The starting design is a 63-residue minibinder modeled against a DUF6265 domain-containing protein from Bacteroidota. The target sequence may represent a single domain of that protein.

Target sequence: MKKLVLIGLCLIASNAFAQKDGLKWISGTWALKTNRGDLVEKWVAVNDSTFRGKSIMVKAPGDSAVQETIELQWRNKVWLYVPTVQGQNSNKPVVFPIIFLGREEFIAHNPNHDFPQRIAYRKVKNQLFASIEGKGNGKYSKMNFDFTSTRQ

Starting binder sequence: PAFNMEPDIFLELAVKNGFTPEEAVELYLIGMKGWGYAENYEEKKKEVYEKYKKFKEEYEKKQ

Predicted structure:
Amino acid sequence: MKKLVLIGLCLIASNAFAQKDGLKWISGTWALKTNRGDLVEKWVAVNDSTFRGKSIMVKAPGDSAVQETIELQWRNKVWLYVPTVQGQNSNKPVVFPIIFLGREEFIAHNPNHDFPQRIAYRKVKNQLFASIEGKGNGKYSKMNFDFTSTRQ
Amino acid sequence: PAFNMEPDIFLELAVKNGFTPEEAVELYLIGMKGWGYAENYEEKKKEVYEKYKKFKEEYEKKQ
Repeated sequence: MKKLVLIGLCLIASNAFAQKDGLKWISGTWALKTNRGDLVEKWVAVNDSTFRGKSIMVKAPGDSAVQETIELQWRNKVWLYVPTVQGQNSNKPVVFPIIFLGREEFIAHNPNHDFPQRIAYRKVKNQLFASIEGKGNGKYSKMNFDFTSTRQ
Repeated sequence: PAFNMEPDIFLELAVKNGFTPEEAVELYLIGMKGWGYAENYEEKKKEVYEKYKKFKEEYEKKQ
């Protein structure tokens, strides 16, 4: 009789899948050069609801140190940006809900954190533009990290 | 990146972003306080200041 009902059901299902796929673009190995070596962010998909990133300082082959471990977690219809430092904040994680998710970008925000309050990532071709920003000691500060893909 | 990296790496990147060494170390300490270094905060703060002094000395030679 009416075909409109079937069309409406399909649209609901496809929207759910699109949200879970919205962060696959972050996967890869991303580097920026410093006077002390390469700062590397390595991102992998753990499963459909979790990505894991590591920030690594690479001074030379075989000489590296993890700076930061990060998870993107899908919880309660929101992606969470959850950084952790080994041995610190392990029992008190700082969570940044993603408040904007675009095709190849996101903005995460926690207004209650000392610094930063806002973290953003945007992929443009083989580049990953990341930033941290917020207010500290009455001043608004922003710091940019311009990574380039190291994968072929 | 969301939080503190090693202080000398942070200071270098902050200066590239237009901060002075003094502004950069102040911002680093604000972030470090938010990490909850409660039991060893003073020891970590001393380490940060030693790296800042060395960084500032090198920075001023290039100015």

The binder meets the target with its N-terminal loop and its first two helices, lying mostly against β-strands. In the loop, Pro1 rests on the target's Tyr121, Ala130, Phe145 and Phe147, and the backbone of Ala2 hydrogen-bonds to target Glu68. Helix 1 lays Ile9, Phe10, Leu13 and Ala14 across a nonpolar surface formed by the target's Leu32, Met57, Met143 and Phe145, while binder Asp8 and Glu12 form salt bridges with target Arg36. From helix 2, Leu27 touches the target's Phe115 and Ser141, and Trp35 touches its Val85.

All structures here are computed, so read every effect on binding as a prediction and not a measurement. Each candidate is built on the current lead, the best design up to that point, and is compared with it.

The first candidate, Met5→Val, is predicted to be equivalent to the starting design. Methionine in this N-terminal loop position reaches the target's Phe145, whereas the shorter valine lies against target Gln67. Nearby, binder Phe3 picks up contact with the target's Pro116 and Ile119. The loop seems able to trade one set of contacts for another at little cost, and the starting design remains the lead.

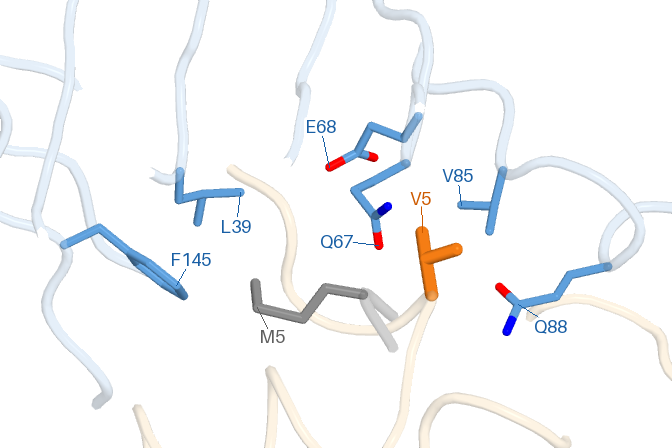
Met5→Val, with the old side chain in gray, the new one in orange and target residues, including Gln67 and Phe145, in blue. Each close-up shows one of several predicted models, with close polar atoms joined by dashes; the text follows the consensus of the predictions, so the two can differ.

When Trp35→Phe is modeled, the complex is stabilized. At the end of helix 2, tryptophan touches only the target's Val85, but phenylalanine settles among its Pro83, Val94, Phe96, His113 and Pro116. Prolines and aromatic side chains make good partners for a nonpolar ring, and the more compact one probably fits this pocket more easily. The substitution is carried forward in the new lead.

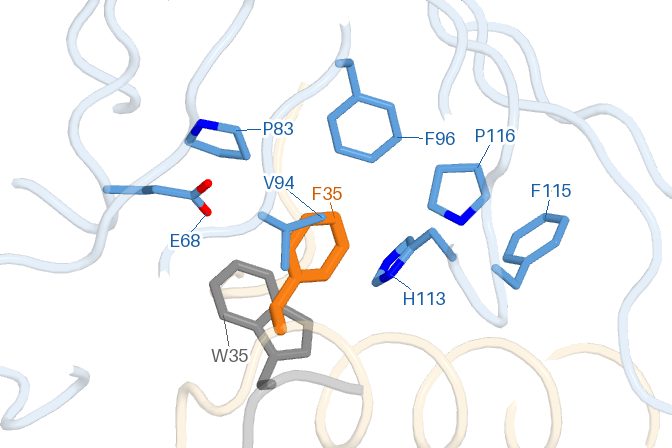
Trp35→Phe beside the target's Pro83, Val94, Phe96, His113 and Pro116.

Binding under Phe10→Lys is predicted to be severely impaired. Phenylalanine on helix 1 packs against the target's Met143, which lysine only grazes, and binder Asp8 also loses its salt bridge to target Arg36. Methionine pairs well with aromatic rings, so the likely cost lies in replacing a broad nonpolar face with a charged group that prefers water. Phe10 stays.

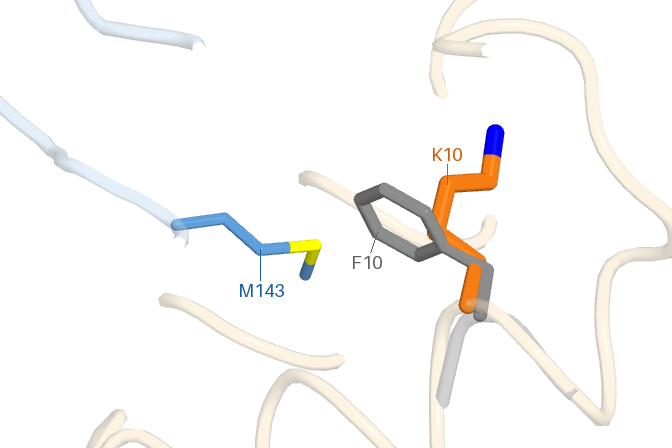
Phe10→Lys next to the target's Met143.

If Phe35→Glu is made, binding is likely to be much poorer. Glutamate finds no lasting contact with the target, leaving the pocket around target Val94 and Phe96 vacant. This is consistent with the high cost of stripping water from a carboxylate to bury it among largely nonpolar groups. The lead keeps its phenylalanine.

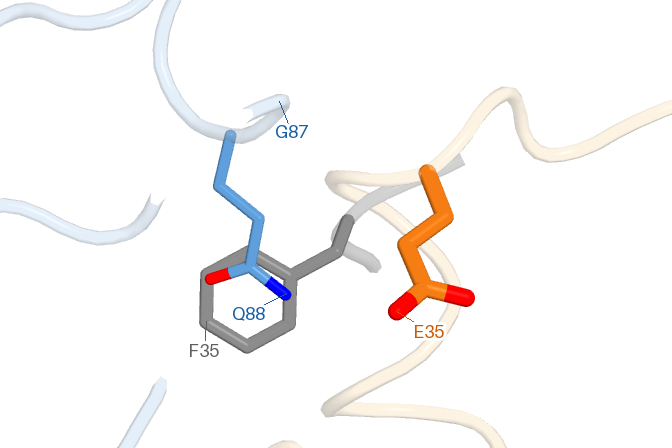
Phe35→Glu near the target's Gly87 and Gln88, with the old binder superimposed on the new pose.

Glu12→Met on the binder lowers predicted binding relative to the current lead. From helix 1, glutamate lies against the target's Thr34 and Asn35 and hydrogen-bonds to Asn35, including its backbone. Methionine still touches target Thr34 and reaches Arg36, but makes neither hydrogen bond. This polar loop appears to need more than surface contact, and Glu12 is retained.

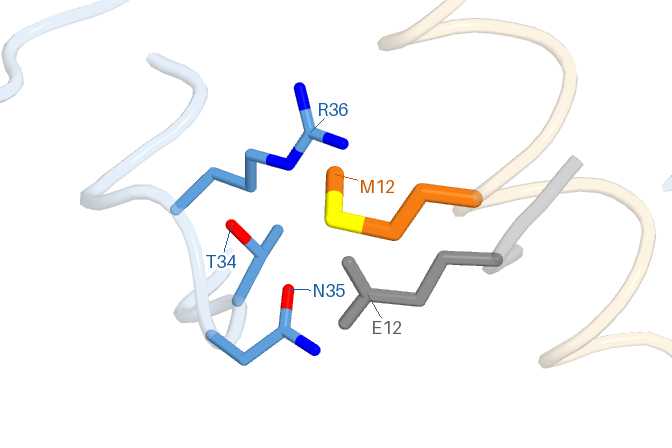
Glu12→Met against the target's Thr34, Asn35 and Arg36.

Set against the current lead, Phe35→Gln is predicted to be far worse. Glutamine abandons the pocket that phenylalanine fills and merely brushes the target's Gly87 and Gln88. Because this neutral side chain also fares badly, charge alone is unlikely to explain the glutamate result. Losing the buried ring is the simpler explanation for both, and the lead is unchanged.

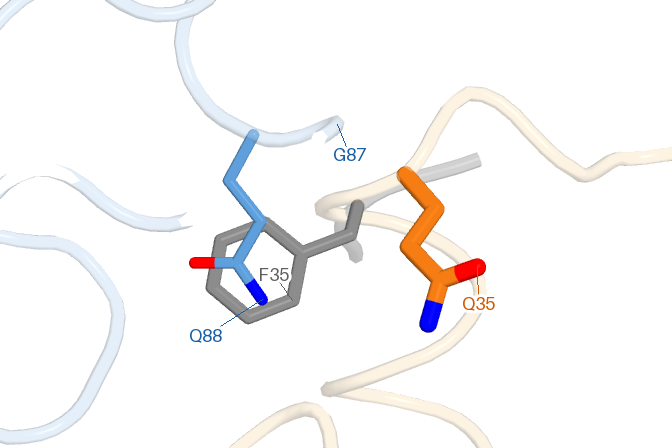
Phe35→Gln near the target's Gly87 and Gln88, with the old binder overlaid on the new pose.

Modeling Tyr37→Leu destabilizes the complex. In the loop after helix 2, tyrosine contacts the target's Val85 and Glu68 and hydrogen-bonds to the latter. Leucine keeps the Val85 contact and adds target Gly87 and Gln88, but no longer engages Glu68. The reach and hydroxyl group of tyrosine may both matter at this partly polar site, so the lead keeps Tyr37.

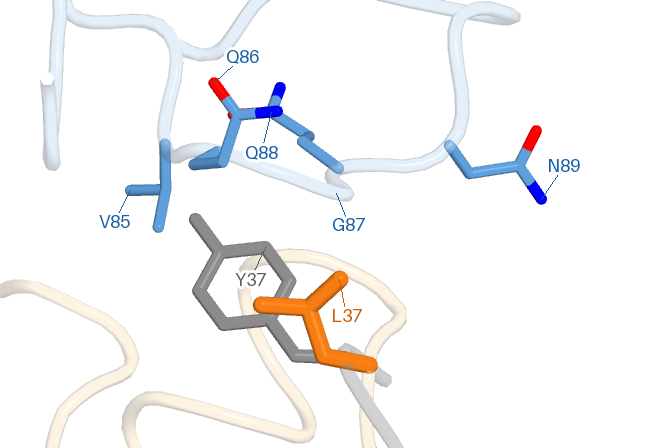
Tyr37→Leu along the target segment from Val85 to Asn89, with the old binder superimposed on the new pose.

Predicted binding is preserved under Phe3→Val. Phenylalanine in the N-terminal loop touches the target's Phe115, Pro116 and Ile132. Valine retains only Pro116 of these, while its backbone hydrogen-bonds to target Glu68. Either the ring contributes little or the adjusted loop makes up for its loss. With no clear gain, the substitution is not adopted.

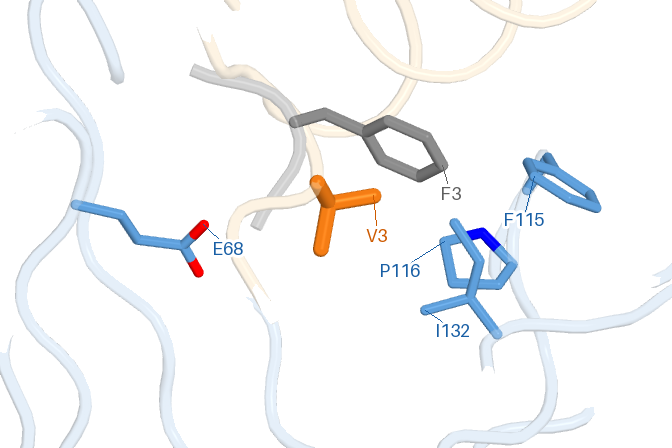
Phe3→Val among the target's Glu68, Phe115, Pro116 and Ile132.

If Pro1→Met is introduced, binding is likely to be poorer. The terminal proline nestles against the target's Tyr121, Ala130, Ile132 and Phe145. Methionine keeps only Phe145 from this group, and a new hydrogen bond from its backbone to target Tyr81 evidently does not compensate. A compact, rigid ring may suit this site better than a long, flexible chain. Pro1 remains.

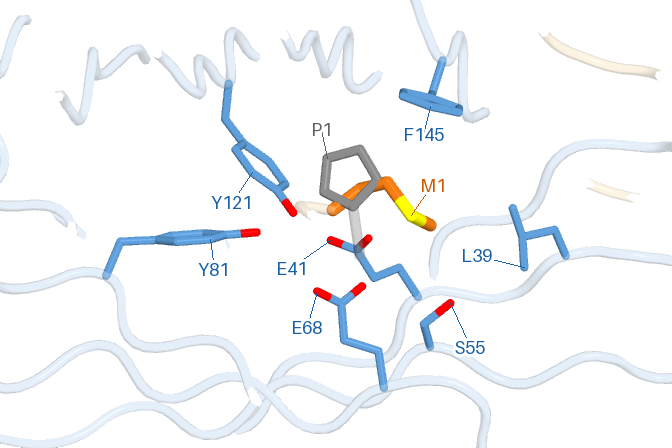
Pro1→Met with surrounding target residues, including Tyr81, Tyr121 and Phe145.

Phe19→Lys on the binder leaves predicted binding level with the current lead. In the loop between helices 1 and 2, phenylalanine rests on the target's Ser141, Lys142 and Met143. Lysine keeps the Ser141 contact and hydrogen-bonds to the backbone of target Lys142. The same chemical change is costly at binder position 10, but here the amine has a polar partner, which plausibly offsets the lost packing. The lead stays as it is.

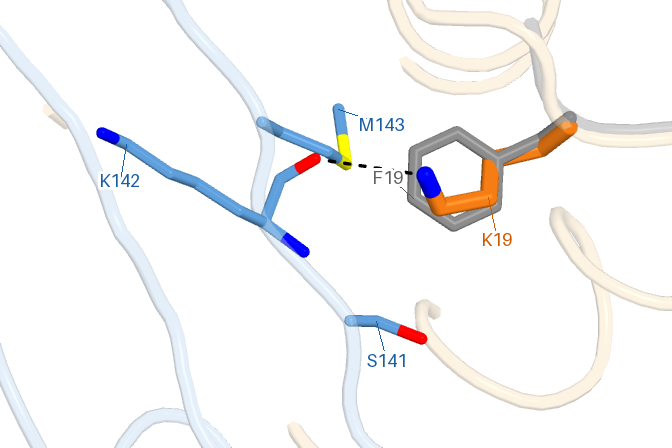
Phe19→Lys beside the target's Ser141, Lys142 and Met143.

Compared with the current lead, Leu27→Pro is predicted to be much worse. Leucine packs against the target's Phe115 and Ser141, but the proline candidate cannot be placed reliably on the target, so its contacts are unknown. Proline lacks the backbone NH that a helix needs for hydrogen bonding, and it may distort helix 2 as well as remove leucine's packing. Leu27 is kept.

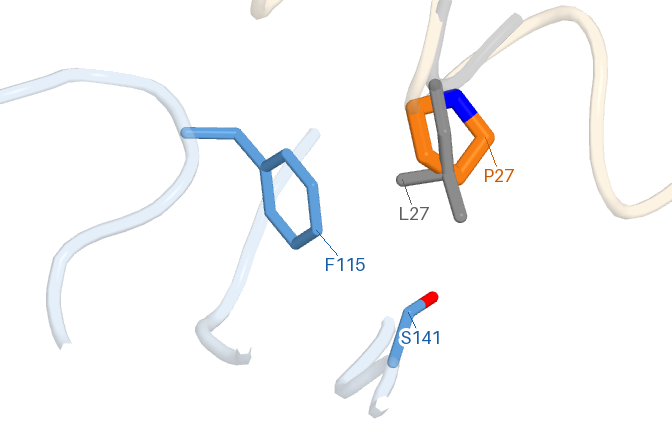
Leu27→Pro with the target's Phe115 and Ser141.

When Ile9→Tyr is modeled, the complex is strongly destabilized. Both side chains reach from helix 1 to the target's Arg36 and Met57, and tyrosine even adds a hydrogen bond to the Arg36 backbone, so the local contacts do not explain the drop. Elsewhere, binder Leu13 loses target Leu32 and binder Phe3 loses target Phe115, suggesting that the bulkier ring may disturb how the binder sits. The lead retains Ile9.

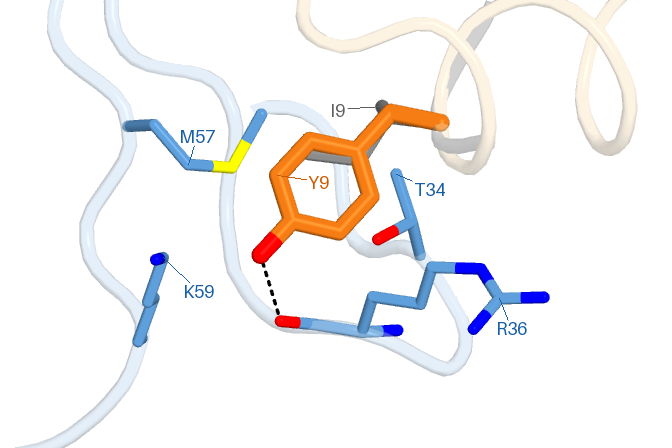
Ile9→Tyr near the target's Thr34, Arg36, Met57 and Lys59.

Binding under Asn4→Leu is predicted to be improved. Asparagine touches the target's Val85 and hydrogen-bonds to the backbone of target Gln67, while its own backbone bonds to target Glu68. Leucine instead packs against the target's Leu39 and Phe145. The rest of the N-terminal loop rearranges: Pro1 leaves target Tyr121, Ala130 and Ile132 and gains Phe147, Ala2 meets target Pro83, and Phe3 meets target Val85. Covering nonpolar surface probably outweighs the lost hydrogen bonds, which water can replace. This candidate becomes the current lead, carrying both Leu4 and Phe35.

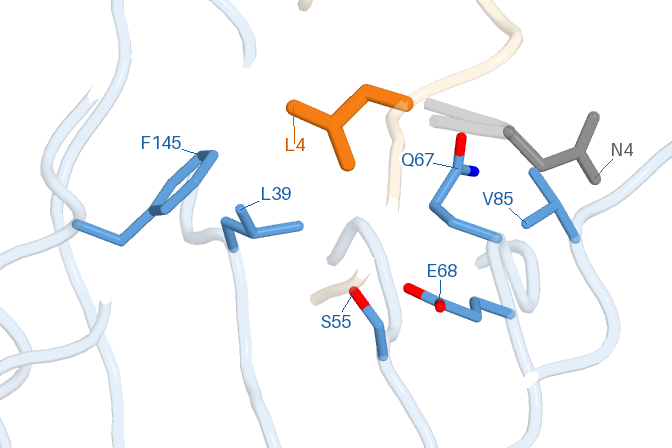
Asn4→Leu among target residues including Leu39, Gln67, Glu68 and Phe145.

With Gly31→Lys in place, binding is likely to be far poorer. Glycine in helix 2 only skims the target's Phe115. The lysine candidate makes a hydrogen bond from its backbone to target Gln88, but the binder shifts on the target, and its Ala2 and Phe3 lose their contacts with target Pro83 and Val85. Glycine's value may lie in leaving room for the helix to approach closely. It stays in the lead.

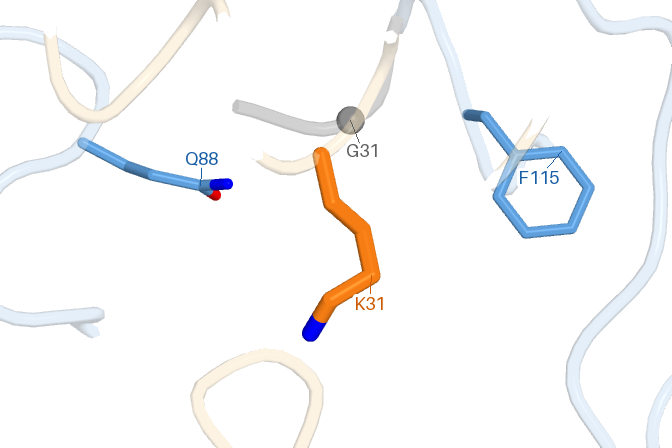
Gly31→Lys with the target's Gln88 and Phe115.

Pro1→Arg on the binder brings predicted binding down from the current lead. Proline now lies on the target's Phe145 and Phe147. Arginine touches target Leu39 and Phe145, forms salt bridges with Glu41 and Glu68, and hydrogen-bonds to Ser55, while its backbone bonds to the target's Glu41, Tyr81 and Tyr121. This rich network does not explain the decline, though the cost of dehydrating charged groups and fixing a flexible chain might. As with methionine, the compact proline is preferred and kept.

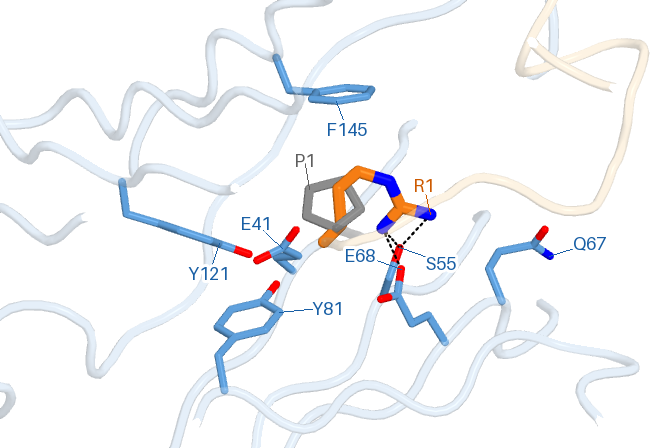
Pro1→Arg among target residues including Glu41, Ser55, Glu68, Tyr81 and Tyr121.

Relative to the current lead, Gly36→Pro is predicted to be worse. Both residues, just past helix 2, make a backbone-to-backbone hydrogen bond with the target's Asn89, so the direct contact offers no explanation. Proline allows far fewer backbone angles than glycine and may strain the turn. In keeping with that, neighboring Phe35 exchanges target Pro116 for Pro83. Gly36 is retained.

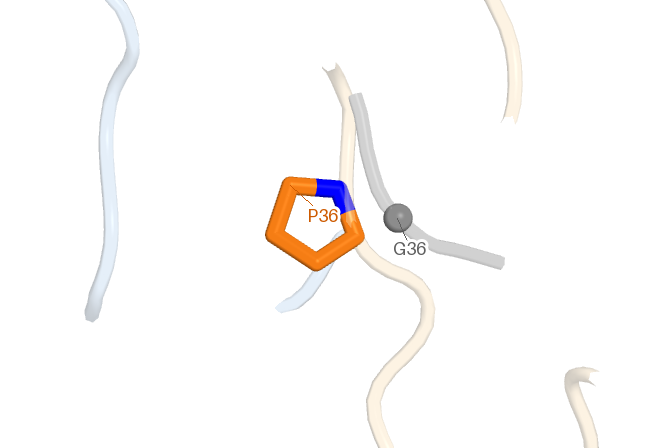
Gly36→Pro, with no target residue near enough to be shown.

Modeled in the current lead, the reversion Phe35→Trp destabilizes the complex. This time tryptophan does enter the pocket, contacting the target's Pro83, Val85, Val94, Phe96 and His113 and hydrogen-bonding to His113 and the Phe115 backbone. It lacks phenylalanine's contacts with target Gln88 and Pro116, however, and binder Ala38 loses its backbone hydrogen bond to target Gly87. The larger ring can evidently fit, but perhaps at the expense of the adjoining loop. Phenylalanine is favored in both backgrounds and stays.

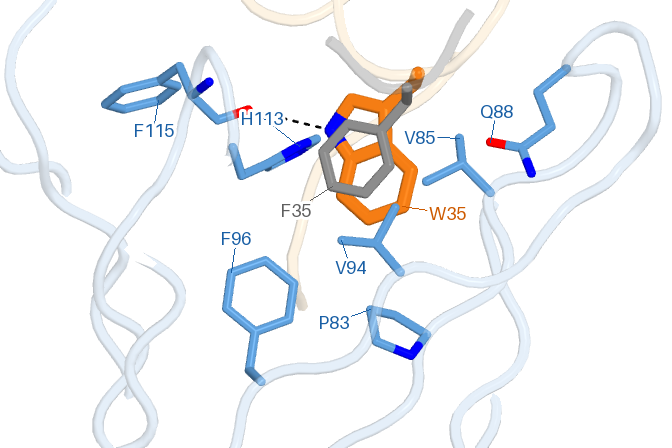
Phe35→Trp among target residues including Pro83, Val85, Val94, Phe96, His113 and Phe115.

Binding under Ala2→Gly is predicted to be impaired. The backbone hydrogen bond to the target's Glu68 survives, but the contact with target Pro83 disappears with the methyl group. Binder Phe3 also leaves target Val85, and Leu4 leaves target Leu39. Glycine's extra flexibility probably loosens the loop arrangement that accompanies Leu4, so Ala2 is kept.

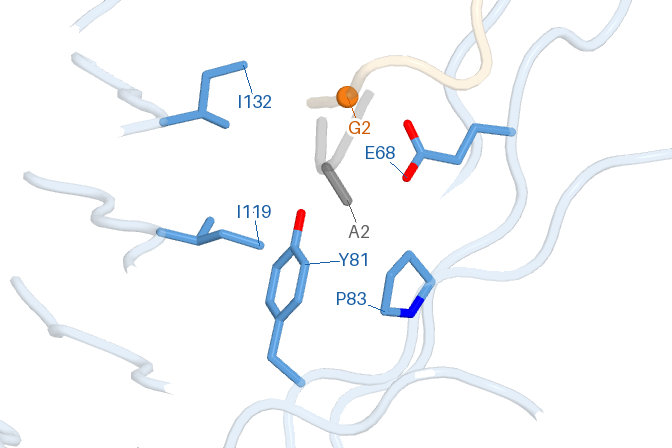
Ala2→Gly near target residues including Glu68, Tyr81 and Pro83.

The best design overall is therefore Asn4→Leu/Trp35→Phe. It is predicted to bind far better than the starting design, and its interface is modeled with confidence.

Final binder sequence: PAFLMEPDIFLELAVKNGFTPEEAVELYLIGMKGFGYAENYEEKKKEVYEKYKKFKEEYEKKQ

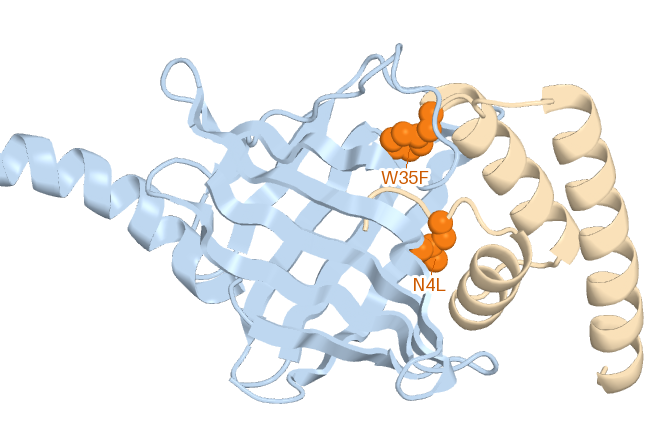
The final complex, with the target in pale blue, the binder in pale orange and the changed side chains, Leu4 and Phe35, as orange spheres.

For this target, the predictions favor well-fitted nonpolar side chains at several anchors. Binder position 35 wants phenylalanine in the pocket lined by the target's Val94, Phe96, His113 and Pro116, where tryptophan does less well and glutamate or glutamine far less well. Position 4 favors leucine against target Leu39 and Phe145, supported by the compact Pro1 and Ala2. On the helices, Ile9 on target Met57, Phe10 on target Met143 and Leu27 on target Phe115 are worth preserving. Among polar contacts, the models favor Glu12 at the target's Asn35 loop, and they prefer tyrosine to leucine at position 37. Binder positions 3, 5 and 19 each tolerate the substitution tried there.

The predictions argue against charged or polar groups at the nonpolar anchors, a bulky ring at position 9, a long side chain in place of Gly31, and proline at positions 27 and 36. They also caution against judging a substitution by the hydrogen bonds and salt bridges it adds, since on this surface a snug fit that leaves neighboring contacts well placed appears to matter more.